# Substitutions in a nanobody against a GIY-YIG domain protein

The target is a GIY-YIG domain-containing protein from an unclassified Chloroflexota bacterium, and the sequence used may be a single domain of it.

Target sequence: MTFYIYILLCADETYYTGLTSDLTRRLREHTSGKDHRAFTYSRRPVKLVWFEEIGDKETARLREKQVKNMRREKKEALAQNGKDSLEDALKSLDKGQRFKESRGNSG

The site runs from a strand (Glu52 to Ile54) through a short loop (Gly55, Asp56) into a helix bearing Thr59, Leu62, Arg63 and Gln66. It also includes Thr2, Met70 and a helical stretch from Lys74 to Asn81.

The binder is a 115-residue nanobody, numbered sequentially rather than by an antibody scheme.

Starting design: QVQLVESGGGLVQAGGSLRLSCAASGFTFSKRTMYWYRQAPGKEREWVAAIYAFPVTGEYADSVKGRFTISRDNAKNTVYLQMNSLKPEDTAVYYCYVKILRDYWGQGTQVTVSA

Predicted structure:
Amino acid sequence: MTFYIYILLCADETYYTGLTSDLTRRLREHTSGKDHRAFTYSRRPVKLVWFEEIGDKETARLREKQVKNMRREKKEALAQNGKDSLEDALKSLDKGQRFKESRGNSG
Amino acid sequence: QVQLVESGGGLVQAGGSLRLSCAASGFTFSKRTMYWYRQAPGKEREWVAAIYAFPVTGEYADSVKGRFTISRDNAKNTVYLQMNSLKPEDTAVYYCYVKILRDYWGQGTQVTVSA
Repeated sequence: MTFYIYILLCADETYYTGLTSDLTRRLREHTSGKDHRAFTYSRRPVKLVWFEEIGDKETARLREKQVKNMRREKKEALAQNGKDSLEDALKSLDKGQRFKESRGNSG
Repeated sequence: QVQLVESGGGLVQAGGSLRLSCAASGFTFSKRTMYWYRQAPGKEREWVAAIYAFPVTGEYADSVKGRFTISRDNAKNTVYLQMNSLKPEDTAVYYCYVKILRDYWGQGTQVTVSA
């Protein structure tokens, strides 16, 4: 099972850290305003600035806690370090090509 | 394509040490979290340790915390597991693992810890 740790940049320039098993669905929920109680609801529009695939449940829980507790500067460093991988993943999600079966995730 | 090759397993007495290596190829190693799992006879495969790509830090299962250290050398595309104070219950096949859409496993290396 795949877990996604992700960071959104909110309209007020705050960062939101989340954990999900379905990144595409969760991003739609954040942007559509479906959850009026979400931290991001009053801070829309939001922008995905980083995510990471984690293949282990316990590791995902630990990573989310670590990332959530990072200071702003470290979250910015995370986003910059993962920029190329993010761009490729967004093209795949946008085209409806969600994590297709292949031997490499380079497209 | 993606390949993971473990080495460094063997027979060691309780209290001893071993260092496992996993040589990786076919993906951008420096950008991926790497994992060690193990499987003892008759048991399910269990997570042992993980090492993040950035910042480079390790996480450990409670049963190995303080005894095992995971590390990586991004120049050599290699992840290591230093196992100290080994116990008979550490006896297992140790697997290197990475998740890139799919699960990729190495063939494993046997670690046997005798009393």

Each mutant is made from the current lead, the best design so far, and compared with it. All structures and binding effects here are computed, and none is measured.

## 1. T33V, Y52F and K99G

Owing to T33V, Y52F and K99G, the complex is predicted to weaken greatly. In the lead, the binder's Thr33 (CDR1) hydrogen-bonds to the target's Glu52, Tyr52 (CDR2) to the backbone of Thr59 and Arg63, and Lys99 (CDR3) to Thr2. Each substitution removes a polar group, and the mutant has no reliable placement on the target. The blame cannot be divided among them.

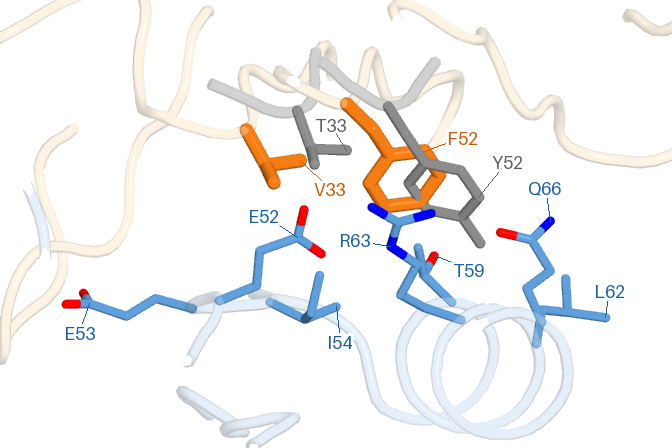
Y52F and T33V near the target's Glu52, Thr59 and Arg63, with old side chains in gray, new ones in orange and target residues in blue. Dashes in these pictures mark polar contacts in a single prediction; the discussion ignores those that don't recur across predictions.

## 2. K99E

The K99E variant will presumably bind far more weakly than the current lead. The binder's Lys99 lies against the target's Thr2 and Gly55, whereas with glutamate no convincing complex forms. A plausible cause is the negative charge, placed near the target's acidic Glu53 and Asp56.

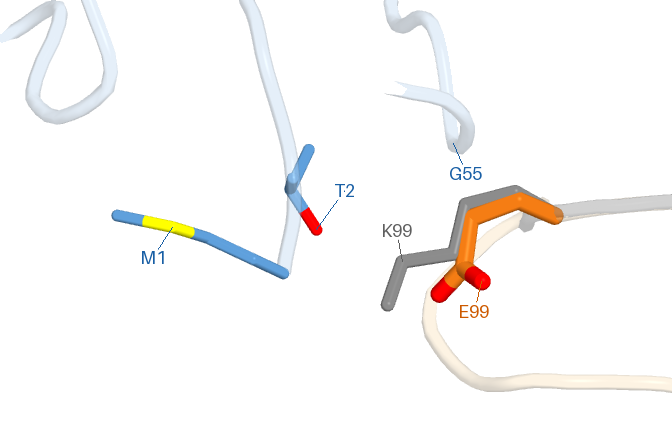
K99E laid onto the earlier design's pose, beside the target's Met1, Thr2 and Gly55.

## 3. F54V, E59V and K99S

Introduced together, F54V, E59V and K99S leave predicted affinity about the same. In CDR2, Val54 keeps the backbone hydrogen bond to the target's Arg63 and still touches Leu78, but loses phenylalanine's contacts with Ala77 and Asn81. Val59 rests on the target's Leu62, as glutamate did. Ser99 trades a hydrogen bond to the target's Thr2 for one to Glu53, so lysine is dispensable in this combination. The lead is unchanged.

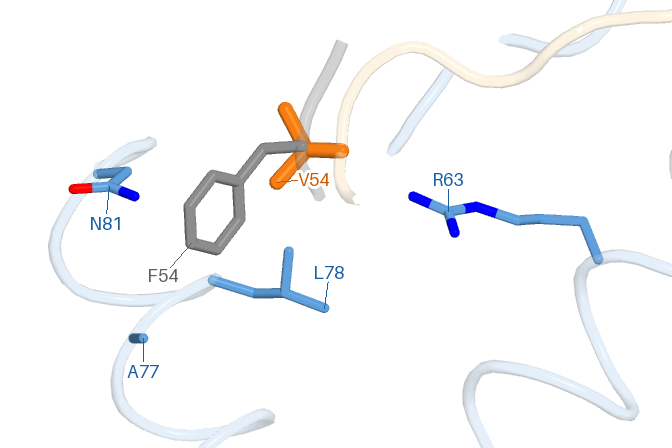
F54V with the target's Arg63, Ala77, Leu78 and Asn81.

## 4. Y52G, L101G and R102P

For Y52G, L101G and R102P, the computed effect on binding is highly unfavorable, and the binding mode becomes uncertain. Glycine removes the binder's Tyr52 ring from the target's Thr59, Arg63 and Gln66. In CDR3, Leu101 only grazes the target and Arg102 makes no lasting contact. The tyrosine is therefore the likeliest culprit, although glycine and proline could also reshape CDR3.

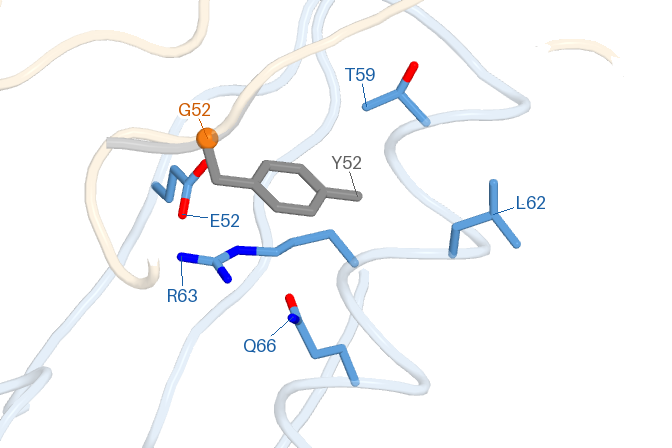
Y52G laid onto the earlier design's pose, facing the target's Thr59, Arg63 and Gln66.

## 5. F54L, P55R and T57D

The binder is changed by F54L, P55R and T57D, and severe impairment of binding is predicted. In the lead, these CDR2 positions meet the target's Ala77, Leu78 and Asn81 (Phe54), Met70 (Pro55) and Gln66 (Thr57). The mutant finds no dependable pose. Since the even smaller valine was tolerated at position 54 in mutant 3, suspicion falls more on the lost proline or the new charges.

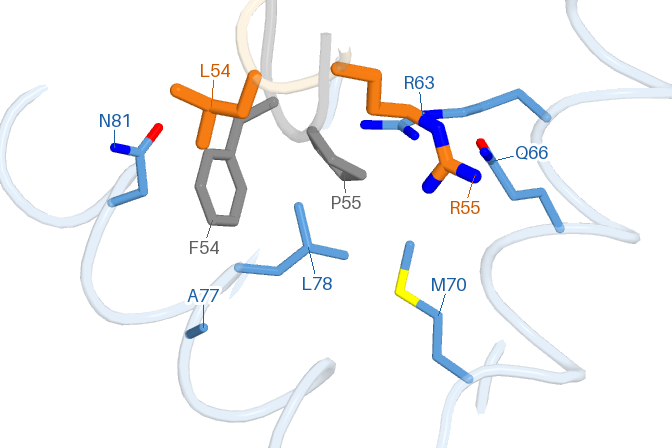
F54L and P55R laid onto the earlier design's pose, near the target's Met70, Ala77 and Leu78.

## 6. A50P, F54Y and Y104R

With A50P, F54Y and Y104R, the modelled complex strengthens. The binder's Pro50 sits on the target's Thr59, as alanine did, and may stiffen the base of CDR2. Tyr54 keeps the backbone bond to Arg63 and the packing on Ala77 and Leu78, while exchanging Asn81 for Lys74. Position 104 in CDR3 has no persistent contact before or after.

Elsewhere, the binder's Thr33 gains a backbone bond to Glu52, Pro55 reaches Gln66 and Lys99 reaches Ile54. Its Tyr35 and Trp47 stop packing on Asp56, and Tyr52 loses its bond to Thr59. No single substitution can be credited, and all three pass into the new lead.

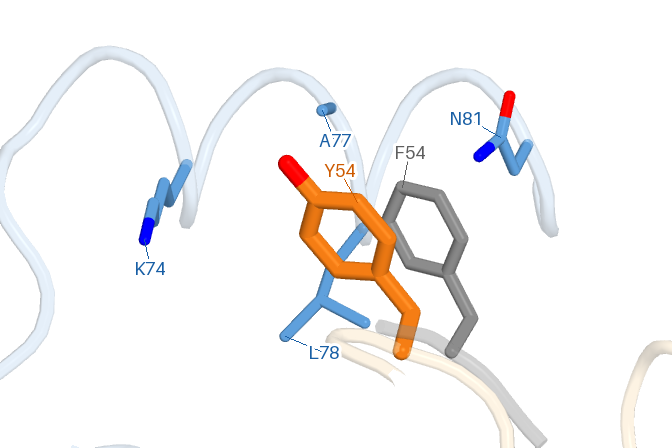
F54Y with the target's Lys74, Ala77, Leu78 and Asn81.

## 7. P55T

The P55T variant is expected to bind much less well than the current lead. The binder's Pro55 nestles against the target's Gln66 and Met70, and with threonine the complex cannot be modelled with confidence. Proline restricts the backbone as well as offering a nonpolar surface, so it may hold CDR2 in a shape that fits.

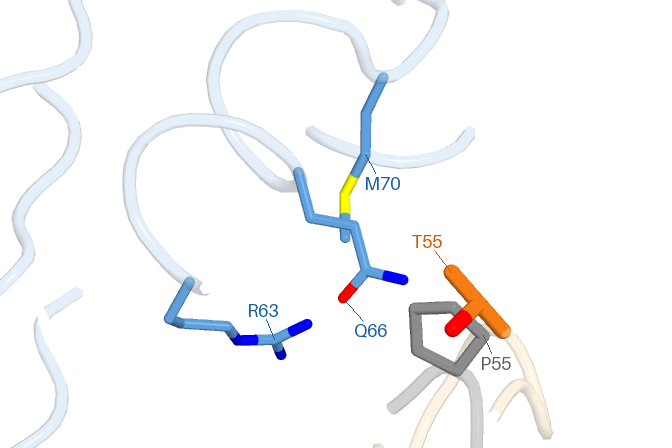
P55T near the target's Arg63, Gln66 and Met70.

## 8. Y52I

Introduced into the binder, Y52I gives a predicted affinity that is badly compromised. Tyr52 lies against the target's Arg63 and Gln66, while the isoleucine mutant has no well-defined position on the target. Hydrophobicity alone seems insufficient: a short, branched side chain has neither tyrosine's flat face nor its polar tip.

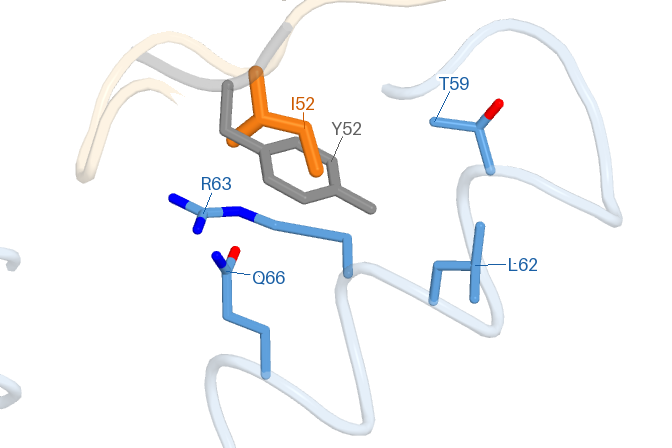
Y52I facing the target's Thr59, Leu62, Arg63 and Gln66.

## 9. Y35L, Y52N and I100V

The predicted effect of Y35L, Y52N and I100V is strongly unfavorable, and no trustworthy pose emerges. The binder's Tyr35 (CDR1) hydrogen-bonds to the backbone of the target's Gly55 and packs on Thr59. Leucine cannot make that bond, and Asn52 has no ring to cover Arg63 and Gln66. Ile100 in CDR3 only brushes the target's Glu53, so the two tyrosines probably matter more.

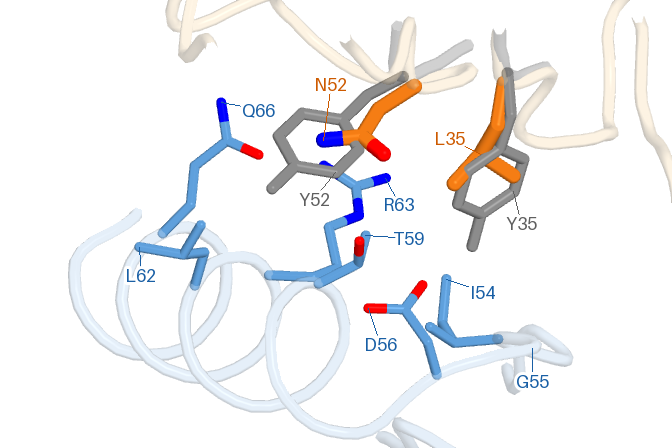
Y35L and Y52N laid onto the earlier design's pose, near the target's Gly55, Thr59, Arg63 and Gln66.

## 10. P55T, Y97R and I100V

The binder receives P55T, Y97R and I100V. What follows is a steep fall in predicted binding, with no credible docked arrangement. In CDR3, Tyr97 and Ile100 make only glancing contact with the target's Gly55 and Glu53. P55T, which takes proline away from Gln66 and Met70, was very damaging alone, so this mutant says little about the other two substitutions.

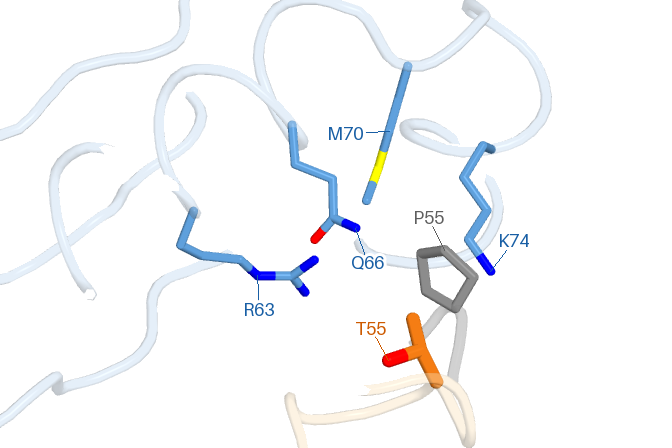
P55T near the target's Gln66, Met70 and Lys74.

## 11. Y35F

Owing to Y35F, the modelled complex weakens drastically and loses its defined pose. Phenylalanine keeps the ring that rests on the target's Thr59 and removes only the hydroxyl. This small change suggests that the binder's hydrogen bond to the Gly55 backbone is a key anchor.

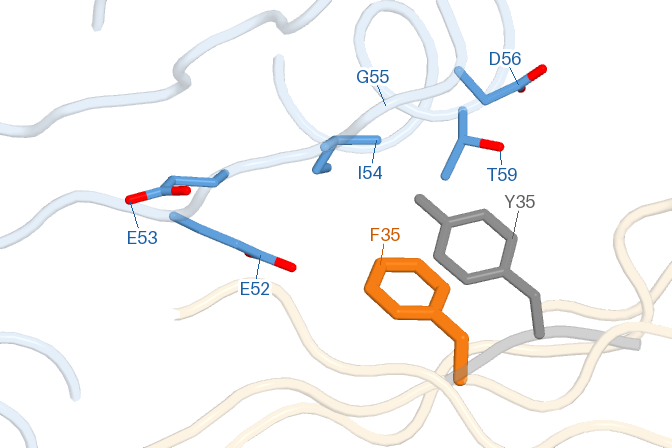
Y35F near the target's Gly55, Asp56 and Thr59.

## 12. Y35E, I100R and R102H

The variant with Y35E, I100R and R102H will presumably bind far more poorly than the current lead. Its placement on the target is unresolved. The binder's Glu35 lacks tyrosine's ring and hydroxyl and would bring negative charge near the target's Asp56. That could be enough, although effects from positions 100 and 102, which have little or no target contact in the lead, cannot be excluded.

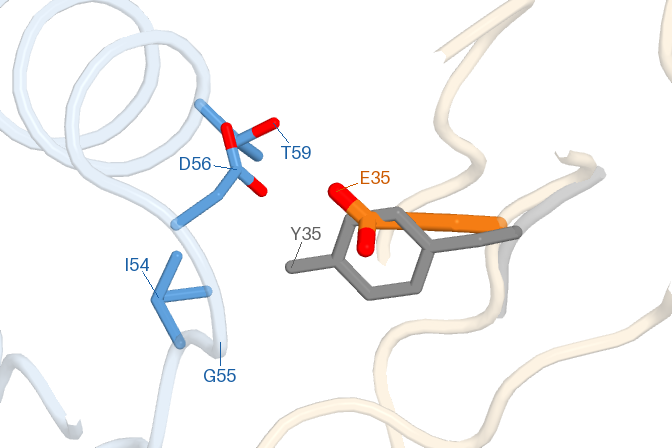
Y35E laid onto the earlier design's pose, near the target's Gly55, Asp56 and Thr59.

## 13. Y54M, Y97L and K99Y

Together, Y54M, Y97L and K99Y reduce the computed affinity. The binder's Met54 retains the target's Arg63, Ala77 and Leu78 but lets go of Lys74, and Leu97 loses a faint contact with Gly55. Tyr99 touches only Gly55, giving up Thr2 and Ile54, though it removes a like-charge pairing with the target's Lys100. Backbone bonds from the binder's Thr33 to Glu52 and Leu101 to Lys100 also disappear. The decline may reflect these losses combined.

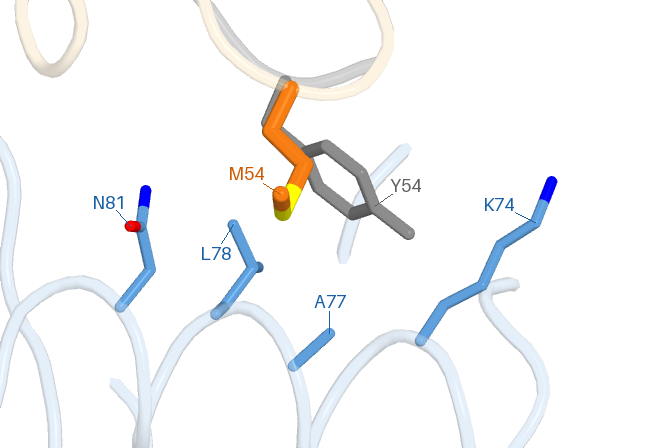
Y54M with the target's Lys74, Ala77, Leu78 and Asn81.

## 14. Y54W

For Y54W, the predicted effect on binding is roughly neutral. Tryptophan keeps tyrosine's contacts with the target's Arg63, Lys74, Ala77 and Leu78, so the larger ring seems to fit without adding much. The binder's Tyr97 gains a bond to the Gly55 backbone, while Thr33 and Leu101 lose backbone bonds to Glu52 and Glu53, and Pro55 leaves Gln66. The lead keeps Tyr54.

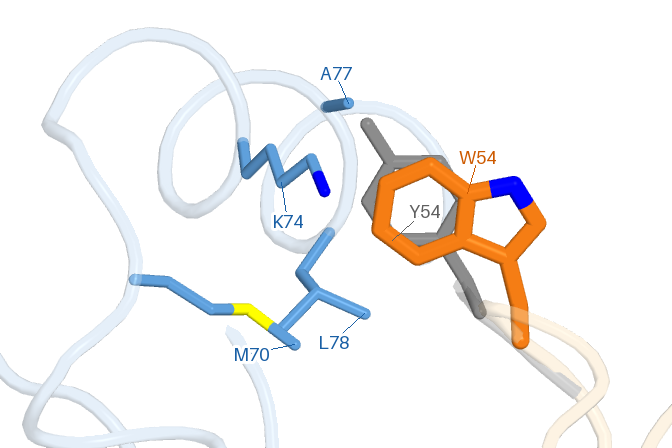
Y54W with the target's Met70, Lys74, Ala77 and Leu78.

## 15. T57Q

The binder is changed by T57Q, and a large enhancement of binding is predicted. Both threonine and glutamine hydrogen-bond to the target's Gln66 from CDR2. The longer amide may do so with better geometry. The binder's framework Trp47 also gains a bond to Asp56, while Leu101 loses its backbone bond to the target's Lys100. These contacts do not fully explain the size of the gain. This mutant becomes the current lead.

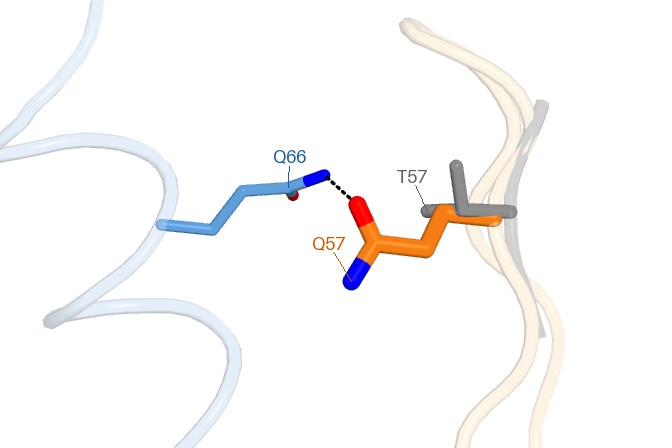
T57Q beside the target's Gln66.

## 16. R32Q

As a result of R32Q, the complex is predicted to weaken. The binder's Arg32 in CDR1 forms a salt bridge with the target's Glu53, whereas the shorter, neutral glutamine holds no lasting contact. The lost charge pair is the most likely explanation.

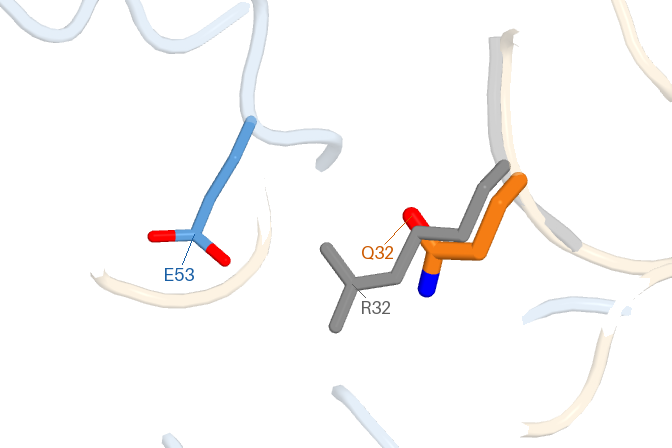
R32Q beside the target's Glu53.

## 17. Y52S

The Y52S variant is expected to bind much more weakly than the current lead. Here the binder's Tyr52 hydrogen-bonds to the backbone of the target's Arg63 and packs against Arg63 and Gln66. With serine, no clear binding mode remains. Its hydroxyl is probably too close to the main chain to reach, and it has no ring to fill the space.

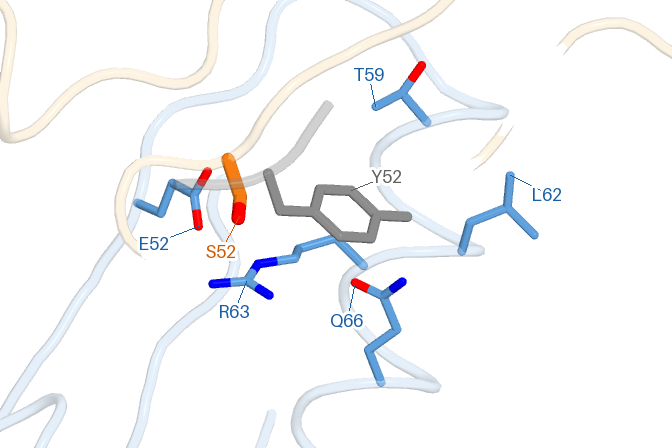
Y52S facing the target's Thr59, Leu62, Arg63 and Gln66.

## 18. P50A

Introduced into the binder, the reversion P50A cuts predicted affinity sharply and leaves the pose in doubt. Pro50 packs on the target's Thr59, but so did alanine in the starting design, so that contact does not explain the drop. The remodelled CDR2 may depend on proline's rigidity. The lead keeps Pro50.

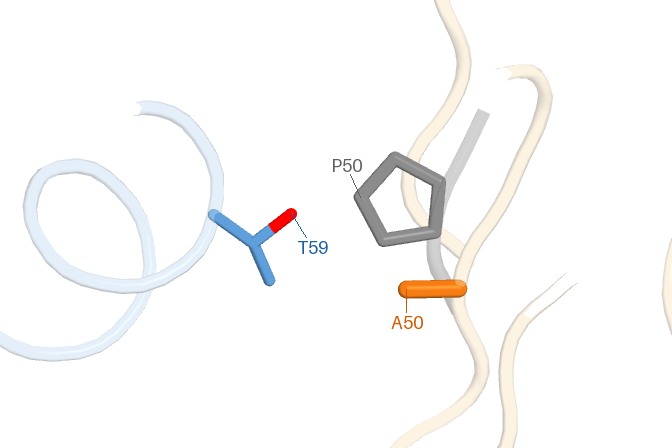
P50A beside the target's Thr59.

## The final design and what the target favors

The best design overall is mutant 15, which carries A50P, F54Y, T57Q and Y104R. It is predicted to bind far better than the starting design, and its modelled interface is moderately confident.

Final design: QVQLVESGGGLVQAGGSLRLSCAASGFTFSKRTMYWYRQAPGKEREWVAPIYAYPVQGEYADSVKGRFTISRDNAKNTVYLQMNSLKPEDTAVYYCYVKILRDRWGQGTQVTVSA

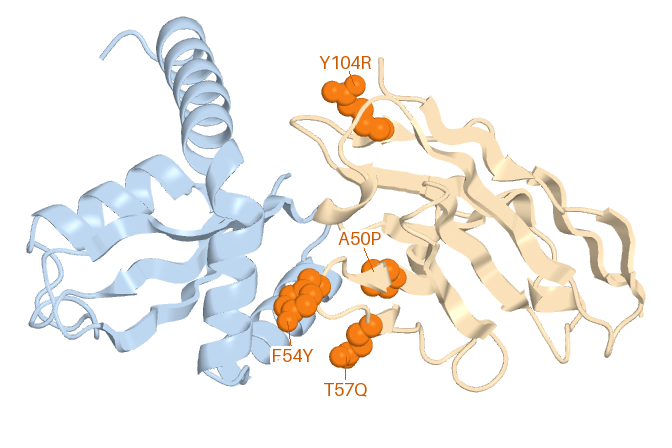
The whole final complex, with the target in pale blue, the binder in pale orange and side chains that differ from the start as orange spheres.

The predictions favor two binder tyrosines: Tyr35, with its hydroxyl on the backbone of the target's Gly55, and Tyr52, with its ring against Arg63 and Gln66. Around them, they favor prolines at binder positions 50 and 55, glutamine at 57 to pair with Gln66, and arginine at 32 opposite Glu53. The binder's Thr33, Tyr37 and Trp47 add hydrogen bonds to Glu52, Asp56 and Thr59, though none was tested alone.

Binder position 54 appears more permissive, accepting tyrosine or tryptophan against the target's Ala77 and Leu78, and valine in one combination. Position 99 suits lysine, and serine is tolerated in that same combination.

The predictions argue against removing the hydroxyl at binder position 35, replacing Tyr52 or either proline, neutralizing Arg32, or placing an acid at position 99 beside the target's acidic strand and loop.